Substitutions in an antibody Fv against a Caballeronia choica response regulator

The target is a response regulator receiver protein from Caballeronia choica, with this sequence: MQASTHHRSIHRLWTSRSFAAVRPPLAALIVDDDDALTAALEDVLRSEGLEPRIVHGGADALRVTQFWTPHVVVLDIQMPEFDGFRVAQALRTSPRLSLVPIIAHTSLAEREVVARGKACGMDAYCRKGDSPRVLLRLIRQVAPTDG

The starting Fv, numbered sequentially along each chain, is: VH: DVQLQESGPSLVKPSQTLSLTCSVTGDSKTFILWSWIRKFPGNRLEYMGYVLLDVYAEYNPSLKSRISITRDTSKNQYYLDLNSVTTEDTATYYCANGAAEYWGQGTLVTVSA VL: DIVLTQSPATLSVTPGNSVSLSCRASQSVSSDLHWYQQKSHESPRLLIKAASTLQSGIPSRFSGSGSGTDFTLSINSVETEDFGMYFCQQVETEPETFGGGTKLEIK

All structures and outcomes here are a model's predictions, and none has been checked by experiment.

The first mutant is heavy-chain L52Q/Y56H, in CDR-H2. L52 lies against the target's A59, L62 and F82, and Y56 against A59 and F82. The mutant underperforms the starting design in silico. The model cannot place it reliably on the target, so its contacts are unknown. Both substitutions bring more polar side chains to a hydrophobic patch, which probably accounts for the loss, though their effects cannot be separated. The starting design remains the working design.

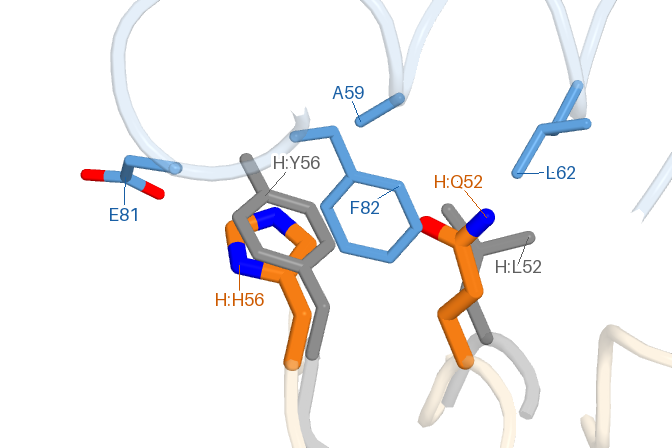
Heavy-chain L52Q/Y56H is overlaid on the earlier pose near target A59, L62, E81 and F82, with old side chains in gray, new ones in orange and target residues in blue. In every panel, a dashed line is a polar contact in that particular model; some don't hold up in repeat predictions, and the text doesn't count them.

Heavy-chain L33A shortens a CDR-H1 leucine that rests on R63 and Q66, in a target helix. The predicted effect is negative, and the substitution is dropped. Again no dependable pose emerges. Arginine and glutamine have hydrocarbon stems that a leucine can cover, and alanine is probably too short to reach them.

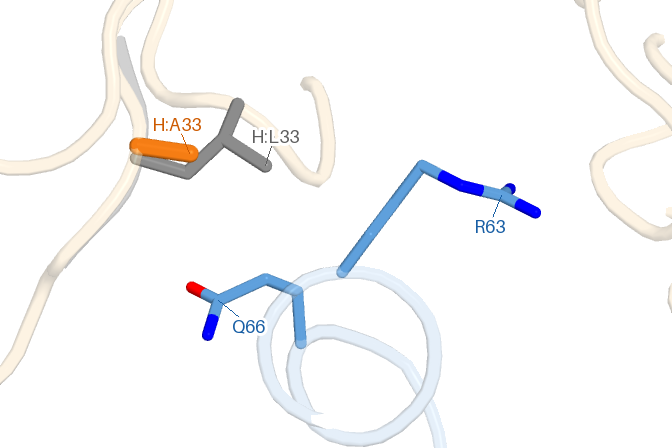
Heavy-chain L33A is overlaid on the earlier pose beside target R63 and Q66.

Heavy-chain L33F/L52A enlarges the residue facing target R63 and Q66 while shrinking the one facing A59, L62 and F82. This mutant is predicted to bind worse than the working design, and both leucines stay. Its placement is too uncertain to read contacts from. A rigid ring may fit poorly at position 33, alanine may leave a gap at position 52, or both may contribute.

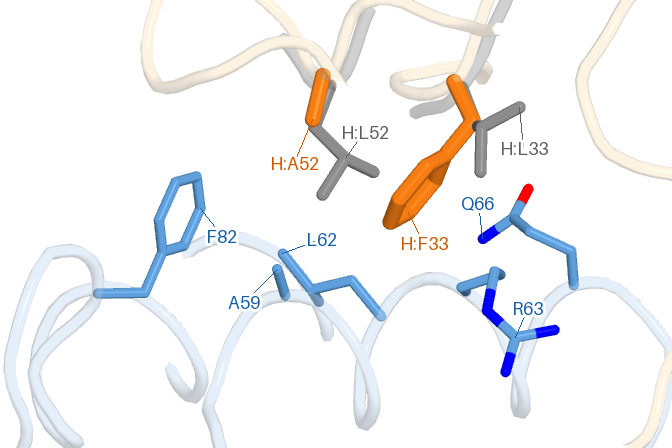
Heavy-chain L33F/L52A is overlaid on the earlier pose among target A59, L62, R63, Q66 and F82.

Light-chain E96L replaces a CDR-L3 glutamate that forms a salt bridge with target R63. By the model, the mutant is less likely to bind, so the glutamate is retained. No convincing complex is found. R63 is surrounded by residues from both antibody chains, and an enclosed positive charge usually needs a polar partner, which suggests why leucine is a poor stand-in here.

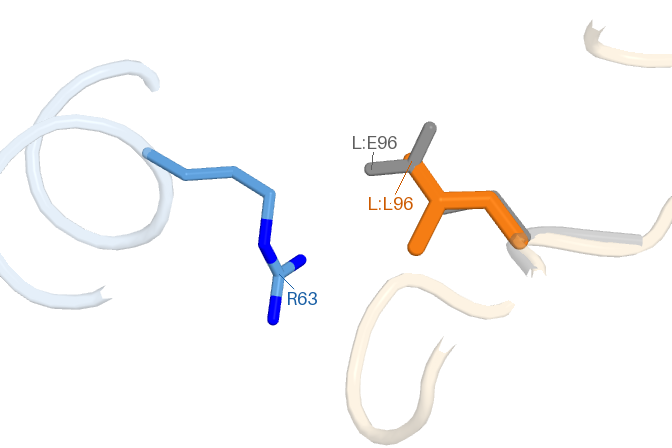
Light-chain E96L is overlaid on the earlier pose next to target R63.

Light-chain S30R puts a long, positive side chain in CDR-L1, where the serine only grazes R53 on a target strand. The mutant outperforms the starting design in silico and becomes the working design. The new arginine lies against R53, with its charge near both R53 and target R46. Charge alone would argue against this. However, arginines can stack against each other, and light-chain D32 already pairs with R53, so the added contact may outweigh a partly offset repulsion.

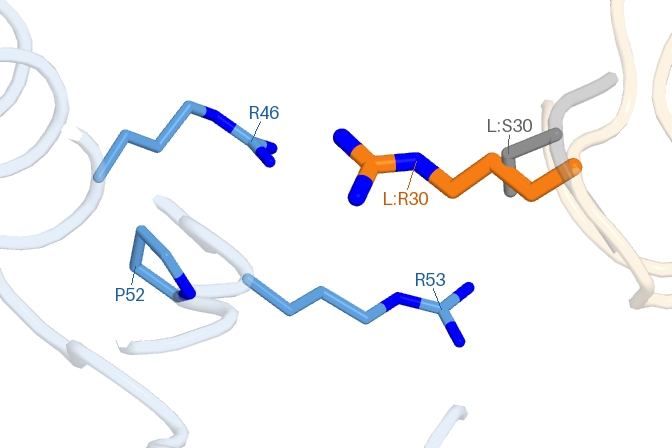
Light-chain S30R is shown with target R46, P52 and R53.

The next mutant combines heavy-chain T30G with light-chain E94L. The threonine, in CDR-H1, touches target P95. The glutamate, in CDR-L3, lies along target R63 and forms a salt bridge with it, but also sits near the negative D60. The pair scores above the working design, and both substitutions are carried forward. G30 only brushes T93, S94 and P95, while L94 stays against R63 and brings no charge near D60. Relief of that repulsion is a plausible reason, especially as light-chain E96 is still there to pair with R63. Neither substitution is tested alone, so neither can take the credit.

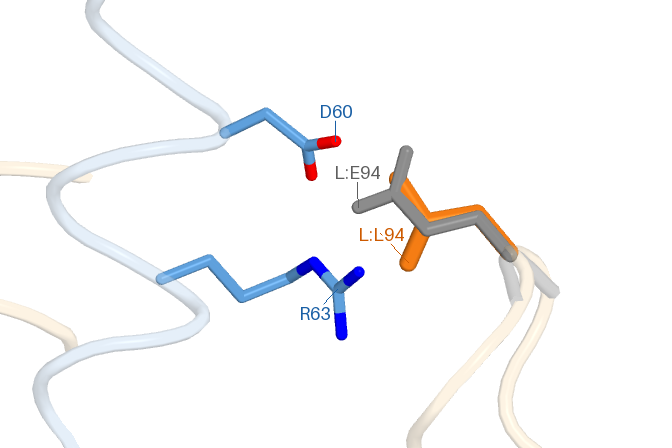
Light-chain E94L is shown with target D60 and R63.

Heavy-chain L33V offers a shorter, branched hydrophobic residue in place of the leucine on target R63 and Q66. It scores below the working design and is set aside. Valine keeps the contact with Q66 but loses R63, and elsewhere light-chain R30 is modelled close to the like charge of target R46. As with alanine, the likely problem at position 33 is too little reach.

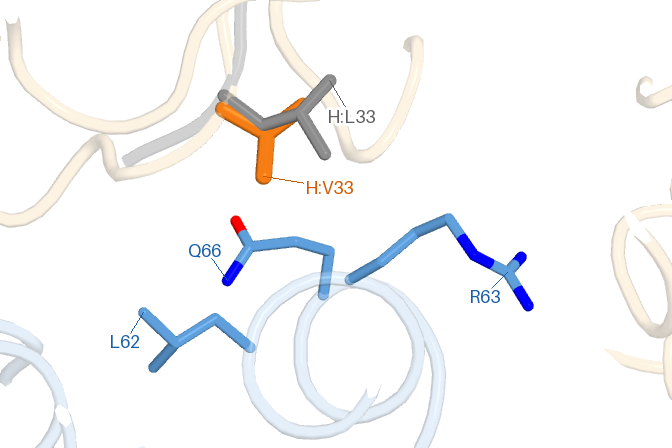
Heavy-chain L33V is shown with target L62, R63 and Q66.

Heavy-chain G98E is paired with light-chain H34L. The glycine, in CDR-H3, has only marginal contact with target Q66, and the histidine, in CDR-L1, lies against target F67. The predicted effect is neutral, and neither substitution is adopted. E98 forms a salt bridge with target R96, but L34 makes no lasting contact. The surroundings shift too. Light-chain K49 leaves F67 and sits near the like charge of R96, heavy-chain A99 meets F67, and heavy-chain L53 moves from target F82 to A90. The gains and losses may simply cancel, so the value of the salt bridge alone remains unknown.

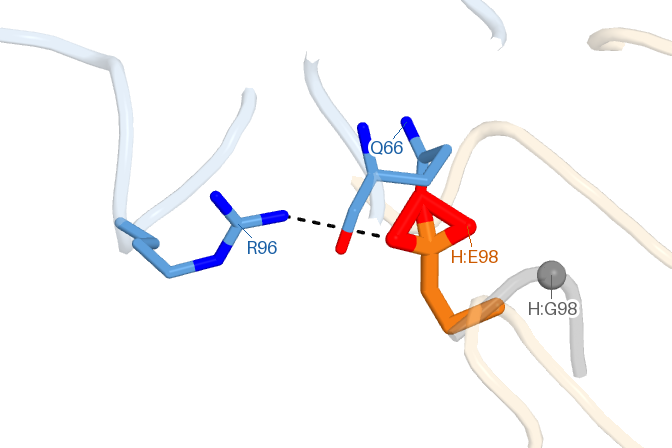
Heavy-chain G98E is shown with target Q66 and R96.

Heavy-chain V55I adds one carbon to a CDR-H2 side chain that touches F82, in a target loop. The mutant scores level with the working design, which keeps its valine. Isoleucine holds F82 and also reaches R86, while heavy-chain I32 trades target A90 for Q66. The position seems to have room for either branched residue, with no net reward for the extra reach.

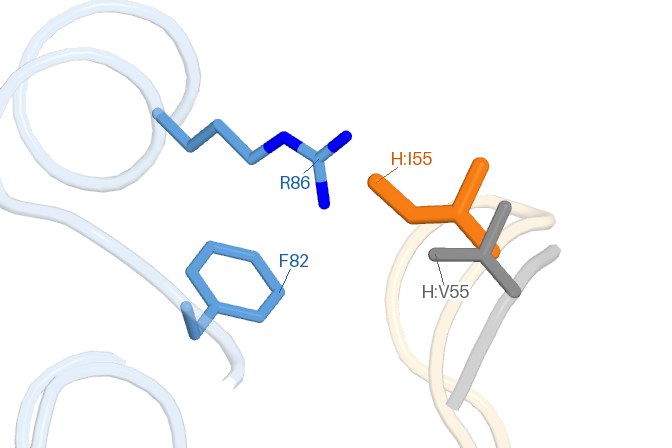
Heavy-chain V55I is shown with target F82 and R86.

Heavy-chain Y56W enlarges the aromatic residue that, in the working design, covers target A59, E81 and F82. The model predicts worse binding, and the tyrosine stays. Tryptophan touches the same residues, so the contacts do not explain the drop. Tyrosine's size or hydroxyl may suit this spot better, which would also fit the earlier result for the pair containing Y56H.

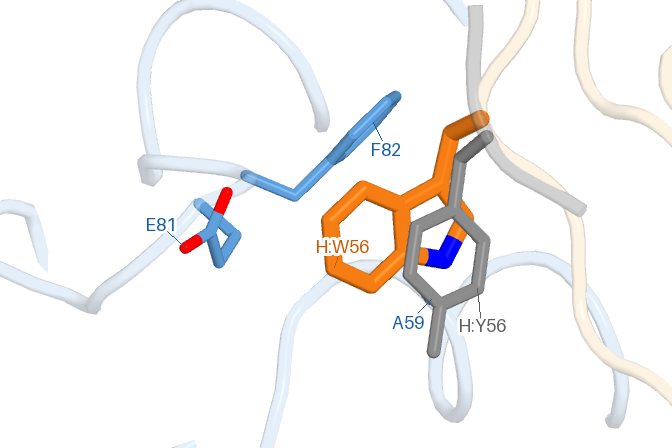
Heavy-chain Y56W is shown with target A59, E81 and F82.

Heavy-chain G30N gives a side chain back to the position that skims target T93, S94 and P95. In silico it performs about as well as the working design, and glycine is kept. Asparagine regains the P95 contact that threonine had, while heavy-chain I32 loses target A90 and light-chain R30 sits near target R46. Touching P95 appears to bring little overall, and glycine does not seem essential here.

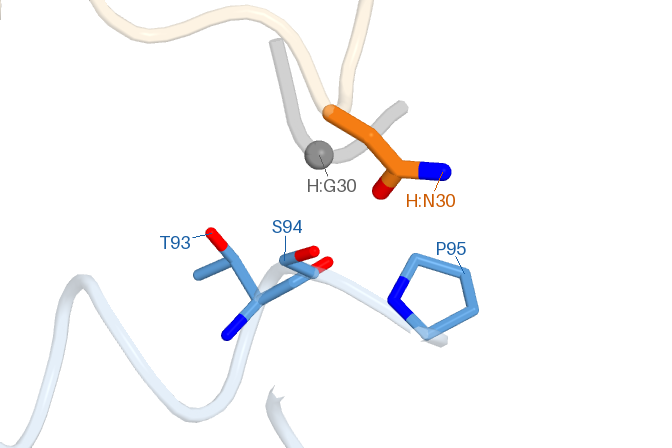
Heavy-chain G30N is shown with target T93, S94 and P95.

Heavy-chain A99G removes a methyl group from CDR-H3, at a residue only fleetingly in touch with target Q66. The mutant is more likely to bind, by the model, and takes over as the working design. Glycine has the same faint contact with Q66, so the contacts offer no explanation. Extra backbone freedom might help this very short loop settle against the target.

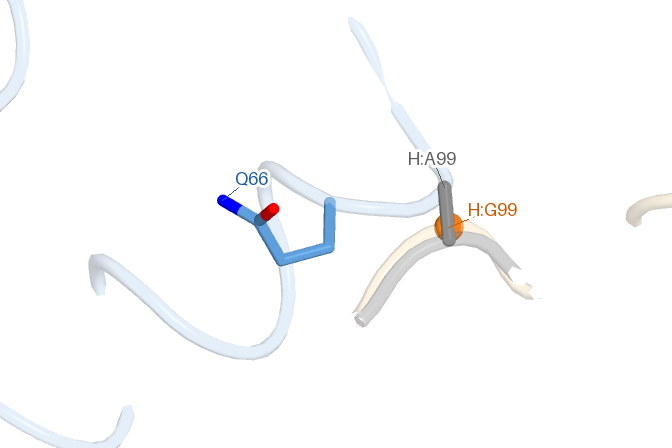
Heavy-chain A99G is shown with target Q66.

Heavy-chain L33V is tried again, now alongside G99, with the leucine still resting on target R63 and Q66. It underperforms the working design in silico and is not kept. Valine once more holds Q66 and misses R63. Seeing the same loss in both backgrounds strengthens the inference that this position needs leucine's length.

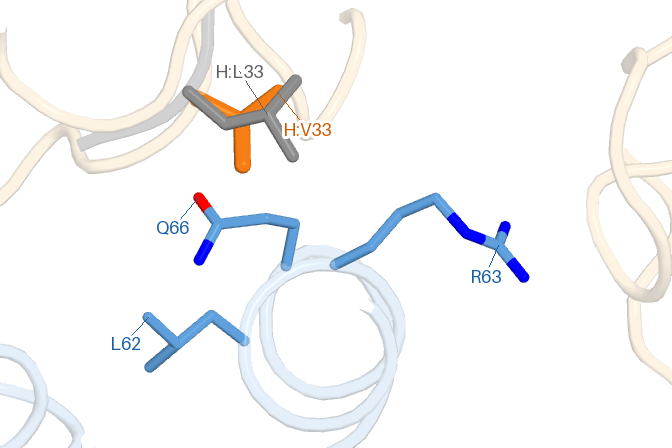
Heavy-chain L33V is shown in the G99 background with target L62, R63 and Q66.

Heavy-chain F31I changes a CDR-H1 residue that has no consistent contact with the target. Predicted binding is essentially unchanged, and so is the working design. Isoleucine does not engage the target either, which is probably why the swap matters so little.

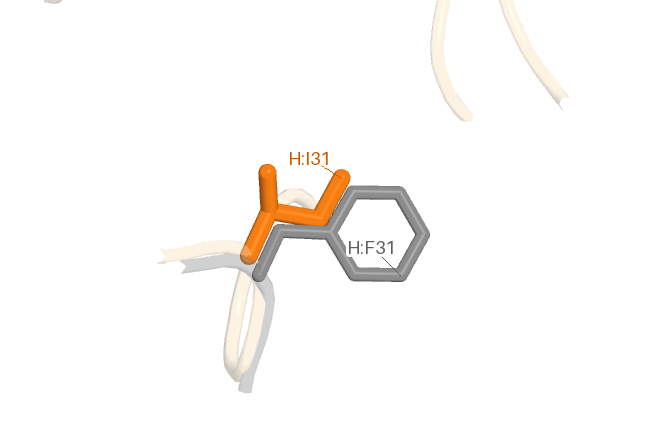
Heavy-chain F31I is shown with no target residue near enough to be drawn.

Heavy-chain F31I/I32L repeats that substitution and also changes the neighboring isoleucine, which lies against target L62 and Q66. The mutant scores about the same as the working design and is not carried forward. I31 now grazes Q66. L32 keeps L62 and Q66, adds A90 and makes a backbone hydrogen bond to Q66. Since F31I alone is neutral, position 32 seems to accept either aliphatic residue, and the added contacts bring no predicted benefit.

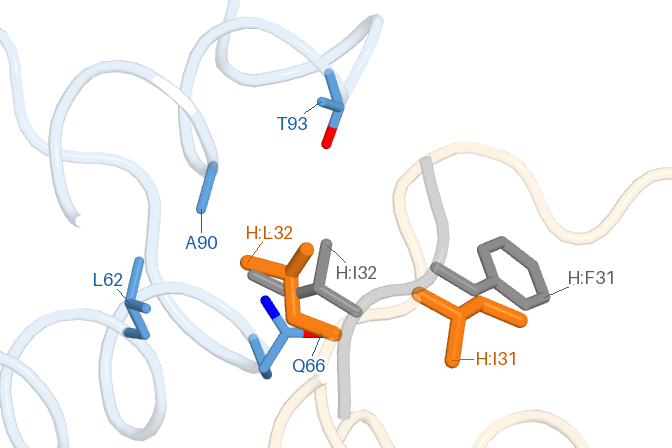
Heavy-chain F31I/I32L is shown with target L62, Q66, A90 and T93.

The best design overall carries heavy-chain T30G/A99G and light-chain S30R/E94L. It scores far above the starting design, although the model is only moderately confident of its interface. Its sequence is: VH: DVQLQESGPSLVKPSQTLSLTCSVTGDSKGFILWSWIRKFPGNRLEYMGYVLLDVYAEYNPSLKSRISITRDTSKNQYYLDLNSVTTEDTATYYCANGGAEYWGQGTLVTVSA VL: DIVLTQSPATLSVTPGNSVSLSCRASQSVRSDLHWYQQKSHESPRLLIKAASTLQSGIPSRFSGSGSGTDFTLSINSVETEDFGMYFCQQVETLPETFGGGTKLEIK

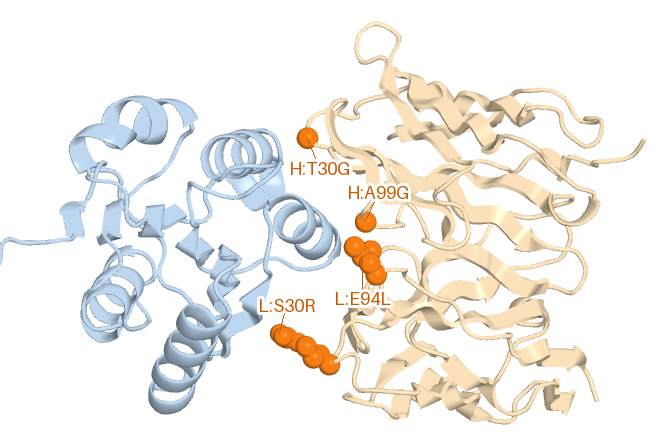
The whole final complex is shown with the target in pale blue, the binder in pale orange and the side chains that differ from the start as orange spheres.

The predictions favor a binder built around target R63. Light-chain E96 supplies its counter-charge, light-chain V91 and E92 make backbone hydrogen bonds with it, and heavy-chain L33 and Y50 and light-chain L94 lie against it. The model prefers an acid at light-chain 96 and leucine over shorter residues at heavy-chain 33. An uncharged residue at light-chain 94, near target D60, also looks suitable, though that evidence comes from a double mutant.

On the patch formed by target A59, L62 and F82, the predictions favor the existing hydrophobic cover of heavy-chain L52, L53, V55 and Y56, with some latitude at position 55 and at nearby I32. Target F67 is met by light-chain D32, H34, K49 and V91. Target R53 pairs with light-chain D32 and E92, and the model prefers arginine to serine beside it at light-chain 30. It also prefers glycine to alanine at heavy-chain 99, for reasons that remain unclear.

The changes to avoid, by these predictions, are shortening heavy-chain L33, removing the charge of light-chain E96, making heavy-chain 52 and 56 more polar together, combining heavy-chain L33F with L52A, and placing tryptophan at heavy-chain 56. Mutants that reach further toward target R86, A90, P95 or R96 show no net predicted gain.